The target is an exonuclease from Bacillota.

Target sequence: MNYVVIDLEMCKVPKMYRNKMYKYATEIIEIGTVLLNEDFRQIATLRQYVHPEYGVLDHYISNLTGIQNVQIKNAPLLEEALKHLTNWLGDREYKIFAWSECDFAQLRREIKSKQIEDE

Starting minibinder sequence: MEIIYLRSEDGNGVVQRFAEKVRRYLKRKGASRETRARILMMLITLNEEGKLDFEEVFETIKELLK

Predicted starting complex, target first:
């Protein structure tokens, strides 16, 4: 059993950009994934930038995260990032962990809002 | 697919708020994503065993990051 730890970075979605399709104040711009064995030793890591469809990375958030607009502008959309993550995990038996319910909720609502197939 | 995160059994959110405090501290101190992930797994393990003392654990983390 491998343990997968997910840690998300997000940008803001201005109120004027929110709509029926996406009504939330934040959007994922980076997915950090750490693969651990049962002894909590690192097996691998995967850092993926995500192109936000609605949000904007301002200078303040960019400085806090170290994430630049050029990195997220050239990054895949969430669906492709999740497919890459799934392929990266392969046929492993794993459990997924996150720091808080907020990360889980954010991921879940973006998957639903963007009509991404459940994996 | 089930995602596991720190929570108290009573669901009042105290443990979750502690986890966010630790997460923010680790990011501020520049801890690697690997270090943060290992710390999260240790917190979850301690919480499941009923051994998660917020003050003691946070002080230990601060010492580890010096």
């Amino acid at each position: 059993m491998n343990y997968v730890v997910i840690d998300l970075e997000m940008c803001k979605v201005p109120k004027m950009y929110r709509n029926k399709m996406y009504k939330y104040a934040t959007e994922i711009i980076e997915i950090g994934t750490v693969l651990l064995n049962e002894d909590f030793r690192q097996i691998a890591t995967l850092r993926q930038y995500v192109h936000p469809e609605y949000g904007v990375l301002d200078h303040y958030i960019s400085n806090l995260t170290g994430i630049q607009n050029v990195q997220i502008k050239n990054a895949p959309l969430l669906e492709e990032a999740l497919k890459h993550l799934t392929n990266w995990l392969g046929d492993r038996e794993y459990k997924i962990f996150a720091w808080s319910e907020c990360d889980f909720a954010q991921l879940r609502r973006e998957i639903k809002s963007k009509q991404i197939e459940d994996e | 697919m089930e995602i596991i995160y720190l929570r108290s059994e009573d669901g009042n959110g105290v443990v979750q708020r502690f986890a966010e405090k630790v997460r923010r501290y680790l990011k501020r101190k520049g801890a690697s994503r690997e270090t943060r992930a290992r710390i999260l797994m240790m917190l979850i393990t301690l919480n499941e065993e009923g051994k998660l003392d917020f003050e003691e654990v946070f002080e230990t983390i601060k010492e580890l990051l010096k």

All structures and effects described here are computational predictions, and none has been confirmed by experiment.

## Trial 1: Position 3

The swap Ile3→Leu, in the binder's N-terminal loop, is predicted to be neutral. Either isomer rests against target Ile96 and Phe104, so this hydrophobic patch appears indifferent to branching. The starting design remains the running best.

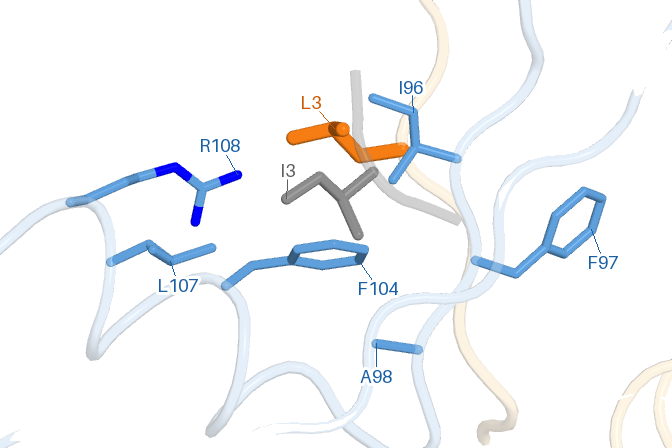
Ile3→Leu is shown with the old side chain gray, the new one orange, and target residues, including Ile96 and Phe104, blue. Only one of the repeated predictions is pictured each time, with dashes for its possible hydrogen bonds; the discussion ignores those that don't recur across predictions.

## Trial 2: Positions 23 and 34

Arg23→Met/Glu34→Leu, in helices 1 and 2 respectively, is predicted to be tolerated but is not kept. Met23 still touches target Trp99 but gives up arginine's salt bridges to Asp7 and Asp103, while Leu34 preserves contact with target Gln42. Those bridges may contribute little overall, or new contacts elsewhere may compensate.

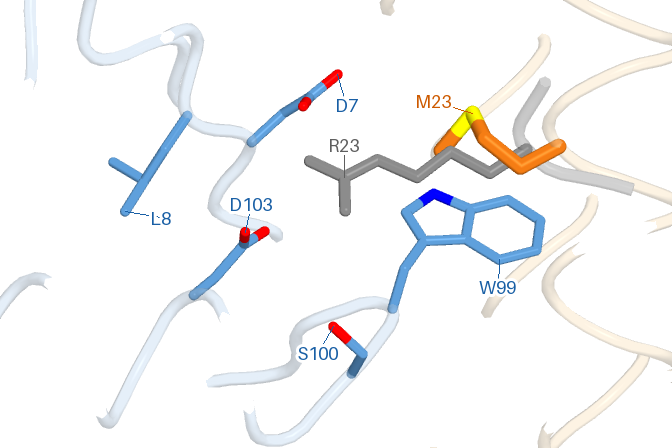
Arg23→Met is shown beside target Asp7, Trp99 and Asp103.

## Trial 3: Position 6

With Leu6→Pro in the N-terminal loop, the modelled interaction gets stronger. Leucine only grazes target Ala98 and Trp99, whereas proline settles against Trp99. Its ring probably suits the flat indole and may also stiffen the loop. This design becomes the running best.

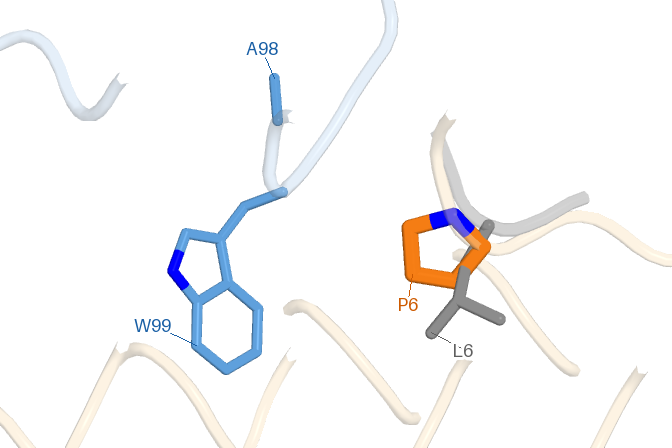
Leu6→Pro appears with target Ala98 and Trp99.

## Trial 4: Positions 3 and 23

Ile3→Leu/Arg23→Tyr is predicted to be beneficial, and both swaps carry forward. Tyr23 replaces arginine's salt bridges with a hydrogen bond to target Asp7 and lies against both Asp7 and Trp99. Leu3 keeps the same partners and is neutral alone in trial 1, so the likelier contributor is tyrosine, whose ring and hydroxyl suit this aromatic and acidic site.

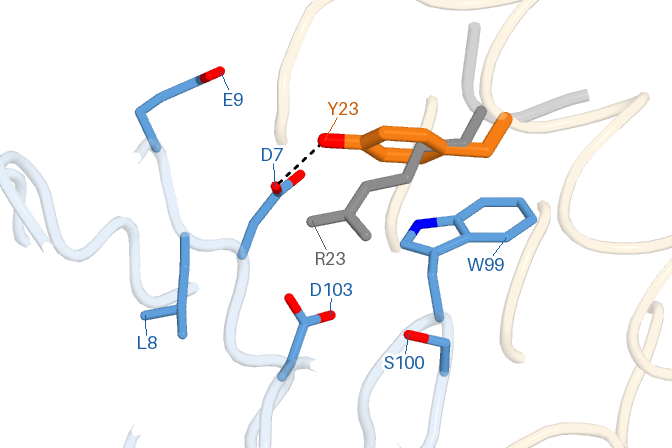
Arg23→Tyr is drawn near target Asp7, Trp99 and Asp103.

## Trial 5: Positions 4, 42, 44 and 45

Predicted affinity increases with Ile4→Tyr/Met42→Ile/Ile44→Met/Thr45→Met, giving a new running best. In the loop, Tyr4 retains contact with target Lys95 and Phe97 and backbone hydrogen bonds to Ile96 and Ala98. In helix 2, Ile42 engages target Phe40 more fully, Met44 stays against Phe97, and Met45 only brushes Phe40. Better coverage of these aromatic rings may explain the gain, but no swap is isolated.

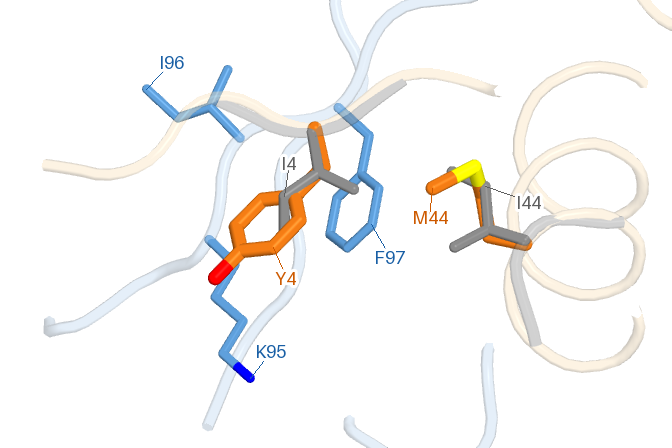
Ile4→Tyr and Ile44→Met are shown with target Lys95, Ile96 and Phe97.

## Trial 6: Positions 3, 4, 6 and 42

Leu3→Ile/Tyr4→Ile/Pro6→Leu/Ile42→Leu is predicted to be severely damaging and is discarded. Ile3 shifts from target Ile96 to Ala98, while Ile4 and Leu42 keep their positions' partners. Leu6 loses the contact with target Trp99, reversing trial 3, which probably accounts for part of the decline.

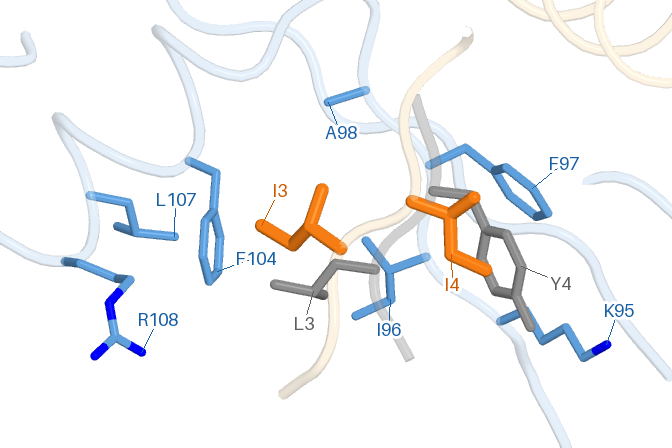
Tyr4→Ile and Leu3→Ile appear alongside target Lys95, Ile96, Phe97 and Phe104.

## Trial 7: Position 3

Leu3→Trp leaves predicted affinity essentially unchanged, so leucine stays. The indole reaches target Ile6 and Leu107 as well as Ile96 and Phe104. The patch apparently has room for bulk without rewarding it.

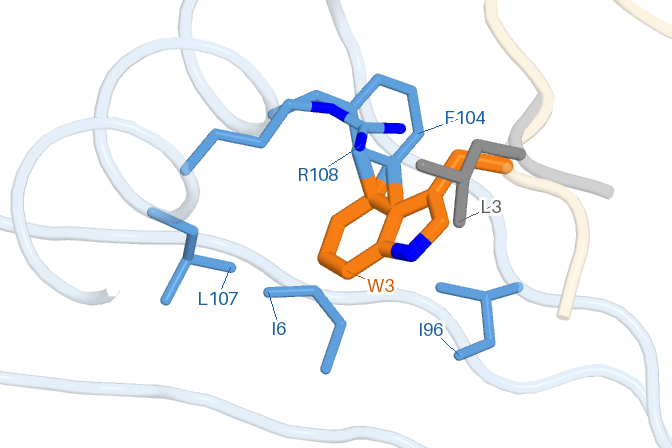
Leu3→Trp is shown among target Ile6, Ile96, Phe104 and Leu107.

## Trial 8: Positions 23 and 27

The helix 1 variant Tyr23→Phe/Lys27→Val is predicted to bind more weakly and is dropped. Phe23 still meets target Trp99 but lacks the hydroxyl that bonds to Asp7, and Val27 forfeits the salt bridge to target Glu9. Either loss, or both, could matter on this acidic surface.

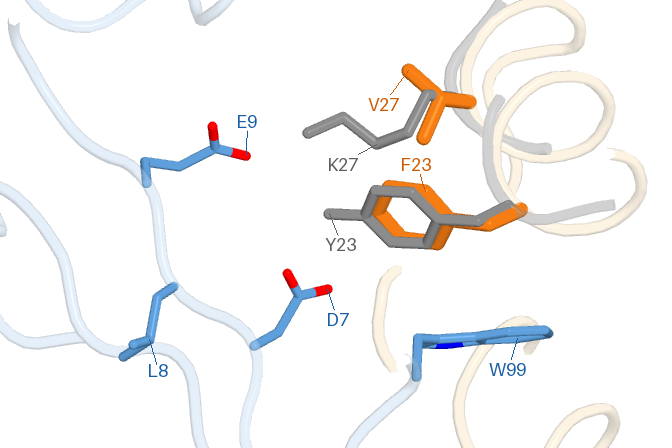
Tyr23→Phe/Lys27→Val is drawn with target Asp7, Glu9 and Trp99.

## Trial 9: Position 34

Glu34→Phe, in helix 2, is predicted to be neutral. The ring keeps contact with target Gln42 and adds Leu36, yet the extra hydrophobic contact brings no evident benefit. The running best retains glutamate.

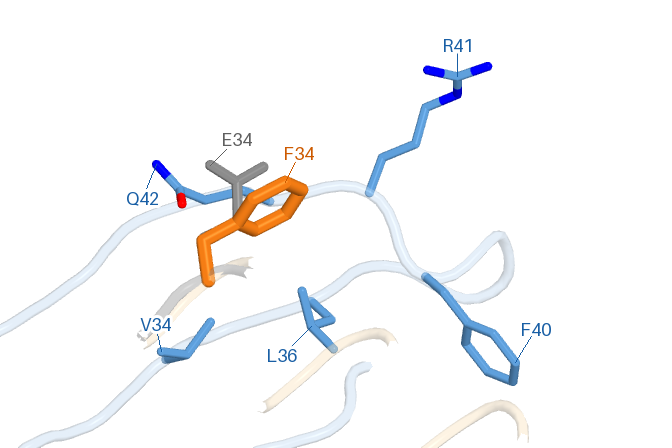
Glu34→Phe appears beside target Leu36 and Gln42.

## Trial 10: Positions 39 and 40

Ile39→Asp/Leu40→Thr is predicted to be highly deleterious and is not adopted. Beforehand, Leu40 sits against target Ala98 and Trp99, while Ile39 only skims Trp99. The variant cannot be placed reliably on the target, so its contacts are unknown. Putting charged and polar side chains into this hydrophobic stretch of helix 2 may disrupt the interface or the binder's fold.

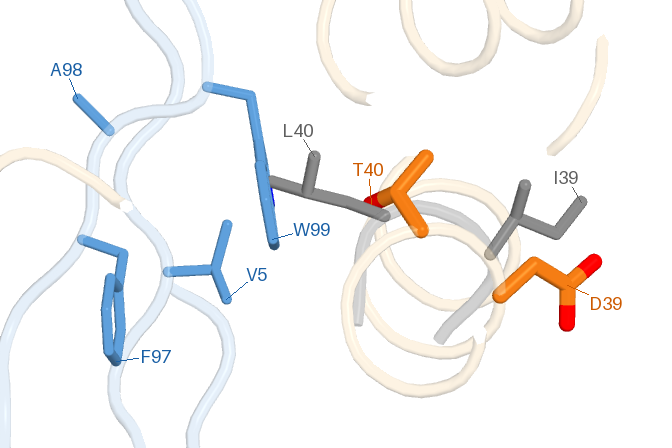
Ile39→Asp/Leu40→Thr is shown with target Val5, Phe97, Ala98 and Trp99.

## Trial 11: Positions 1 and 13

The loop swaps Met1→Gly/Gly13→Asp are predicted to be tolerated, and the running best stands. Gly1 loses methionine's contact with target Ile96, which therefore seems dispensable. Position 13 has no lasting target contact in either form.

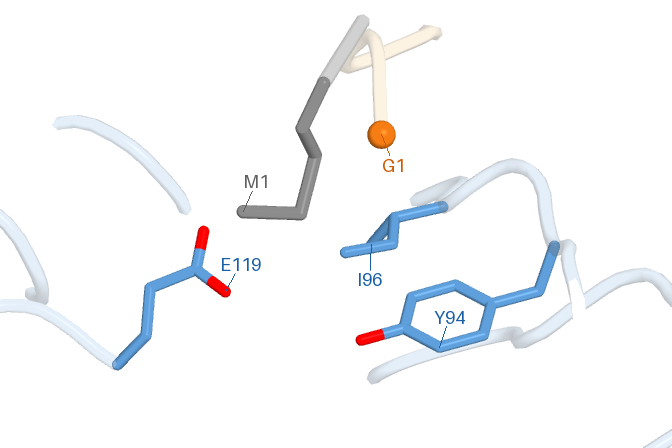
Met1→Gly is drawn near target Tyr94 and Ile96.

## Trial 12: Positions 1, 5, 37 and 40

With Met1→Ile/Tyr5→His/Ala37→Ser/Leu40→Phe, the modelled interaction gets much weaker, and none of the swaps is kept. Ile1 adds target Tyr94, and His5 retains tyrosine's partners. Ser37 brings a hydroxyl against the nonpolar target residues Val5 and Val34. Phe40 gains target Val5 and Phe97, but binder Ala19 and Leu43 lose touch with target Trp99. Buried polarity at 37 and crowding at 40 are both plausible causes.

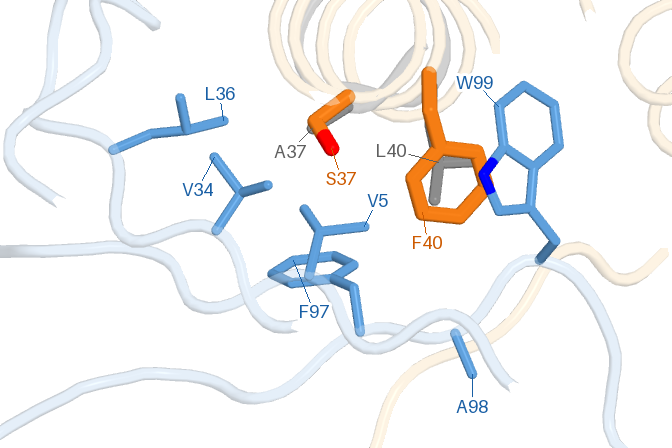
Leu40→Phe and Ala37→Ser appear with target Val5, Val34, Phe97 and Trp99.

## Trial 13: Positions 3 and 27

Leu3→Val/Lys27→Arg is predicted to be advantageous and becomes the running best. Val3 keeps target Phe104 but no longer reaches Ile96, while Arg27 preserves lysine's salt bridge to target Glu9. These contacts do not explain the gain, although arginine's guanidinium group can pair particularly well with a carboxylate.

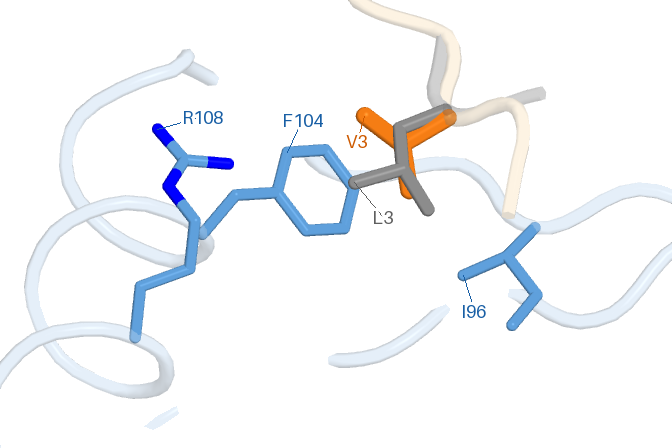
Leu3→Val is shown beside target Ile96, Phe104 and Arg108.

## Trial 14: Positions 2 and 3

Predicted affinity holds steady with Glu2→Pro/Val3→Leu, which is not carried forward. Position 2 only grazes target Ile96 either way, and Leu3 regains contact with that residue. This hints that the preceding gain owes more to Arg27 than to Val3, though Pro2 complicates the comparison.

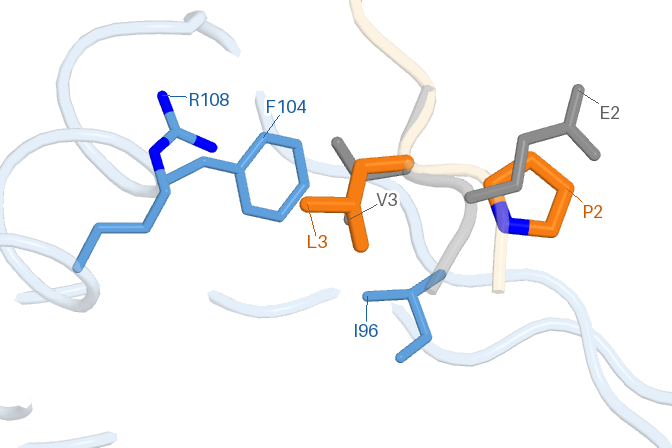
Glu2→Pro/Val3→Leu appears with target Ile96, Phe104 and Arg108.

## Trial 15: Positions 36 and 40

For Arg36→Pro/Leu40→Met, predicted affinity decreases sharply. In the running best, which stays, Arg36 forms a salt bridge with target Asp7, and Leu40 nestles against target Phe97, Ala98 and Trp99. No dependable binding arrangement emerges for the variant. Proline removes the charge and probably distorts helix 2, but an effect of Met40 cannot be excluded.

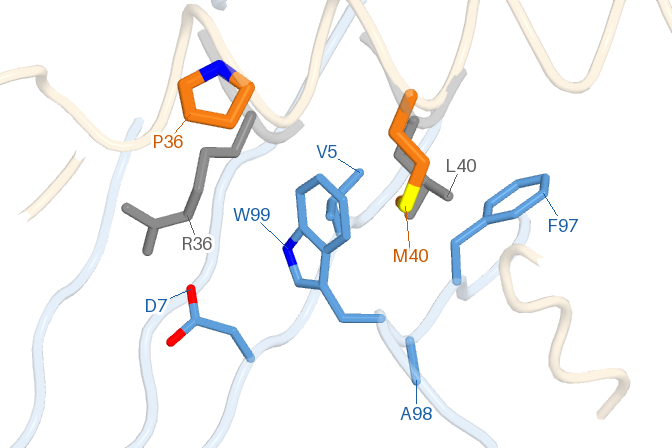
Arg36→Pro/Leu40→Met is drawn with target Asp7, Phe97, Ala98 and Trp99.

## Trial 16: Positions 3 and 23

The Val3→Leu/Tyr23→Asn variant is predicted to bind more weakly and is set aside. Leu3 again reaches target Ile96, while the shorter Asn23 touches target Trp99 but loses both packing and hydrogen bonding with Asp7. Since leucine is tolerated in trials 1 and 14, the loss of tyrosine is the likelier cause.

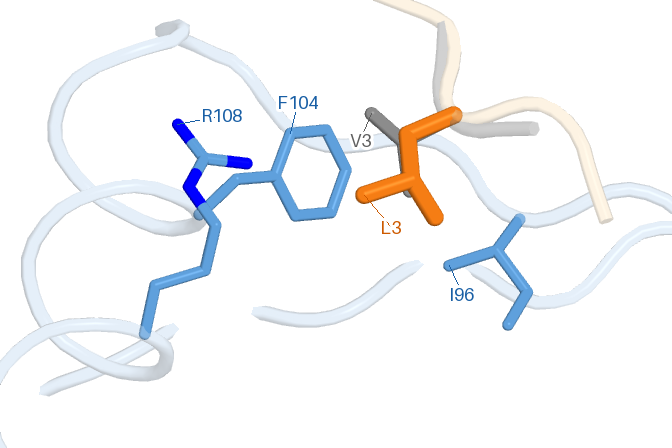
Val3→Leu is shown near target Ile96, Phe104 and Arg108.

## Final design and target preferences

The best design overall comes from trial 13 and is predicted to bind far more tightly than the start. It carries Ile3→Val/Ile4→Tyr/Leu6→Pro/Arg23→Tyr/Lys27→Arg/Met42→Ile/Ile44→Met/Thr45→Met.

Final sequence: MEVYYPRSEDGNGVVQRFAEKVYRYLRRKGASRETRARILMILMMLNEEGKLDFEEVFETIKELLK

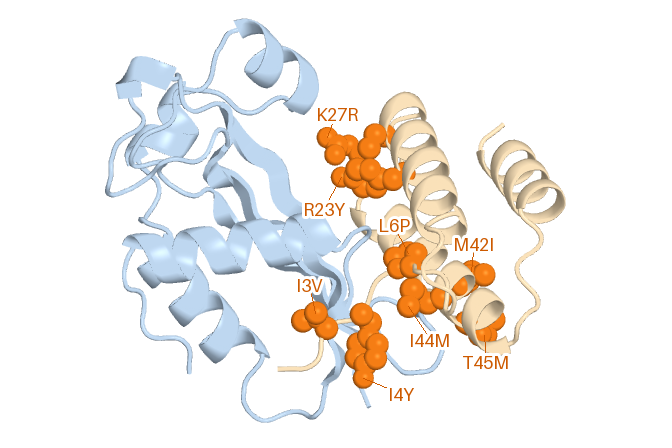
The final complex shows the target in pale blue, the binder in pale orange, and side chains that differ from the start as orange spheres.

The predictions favor a hydrophobic enclosure around target Trp99, formed by binder Pro6, Ala19, Val22, Tyr23, Leu26, Leu40 and Leu43. Nonpolar binder residues 41, 42, 44 and 45 cover target Phe40 and Phe97, while binder Tyr4 lies against Phe97 and pairs with the target backbone. The target's acidic patch appears to want polar partners: tyrosine at binder position 23 and arginine at 36 for Asp7, and arginines at 27 and 33 for Glu9 and Glu30, respectively.

Binder position 3 accepts varied hydrophobic side chains, and extra bulk there or at 34 brings no predicted gain. On the evidence of combined swaps, the predictions disfavor removing Pro6 or Tyr23, losing the positive charge at 27, placing proline at 36, adding polarity at 37 or 39, and replacing Leu40.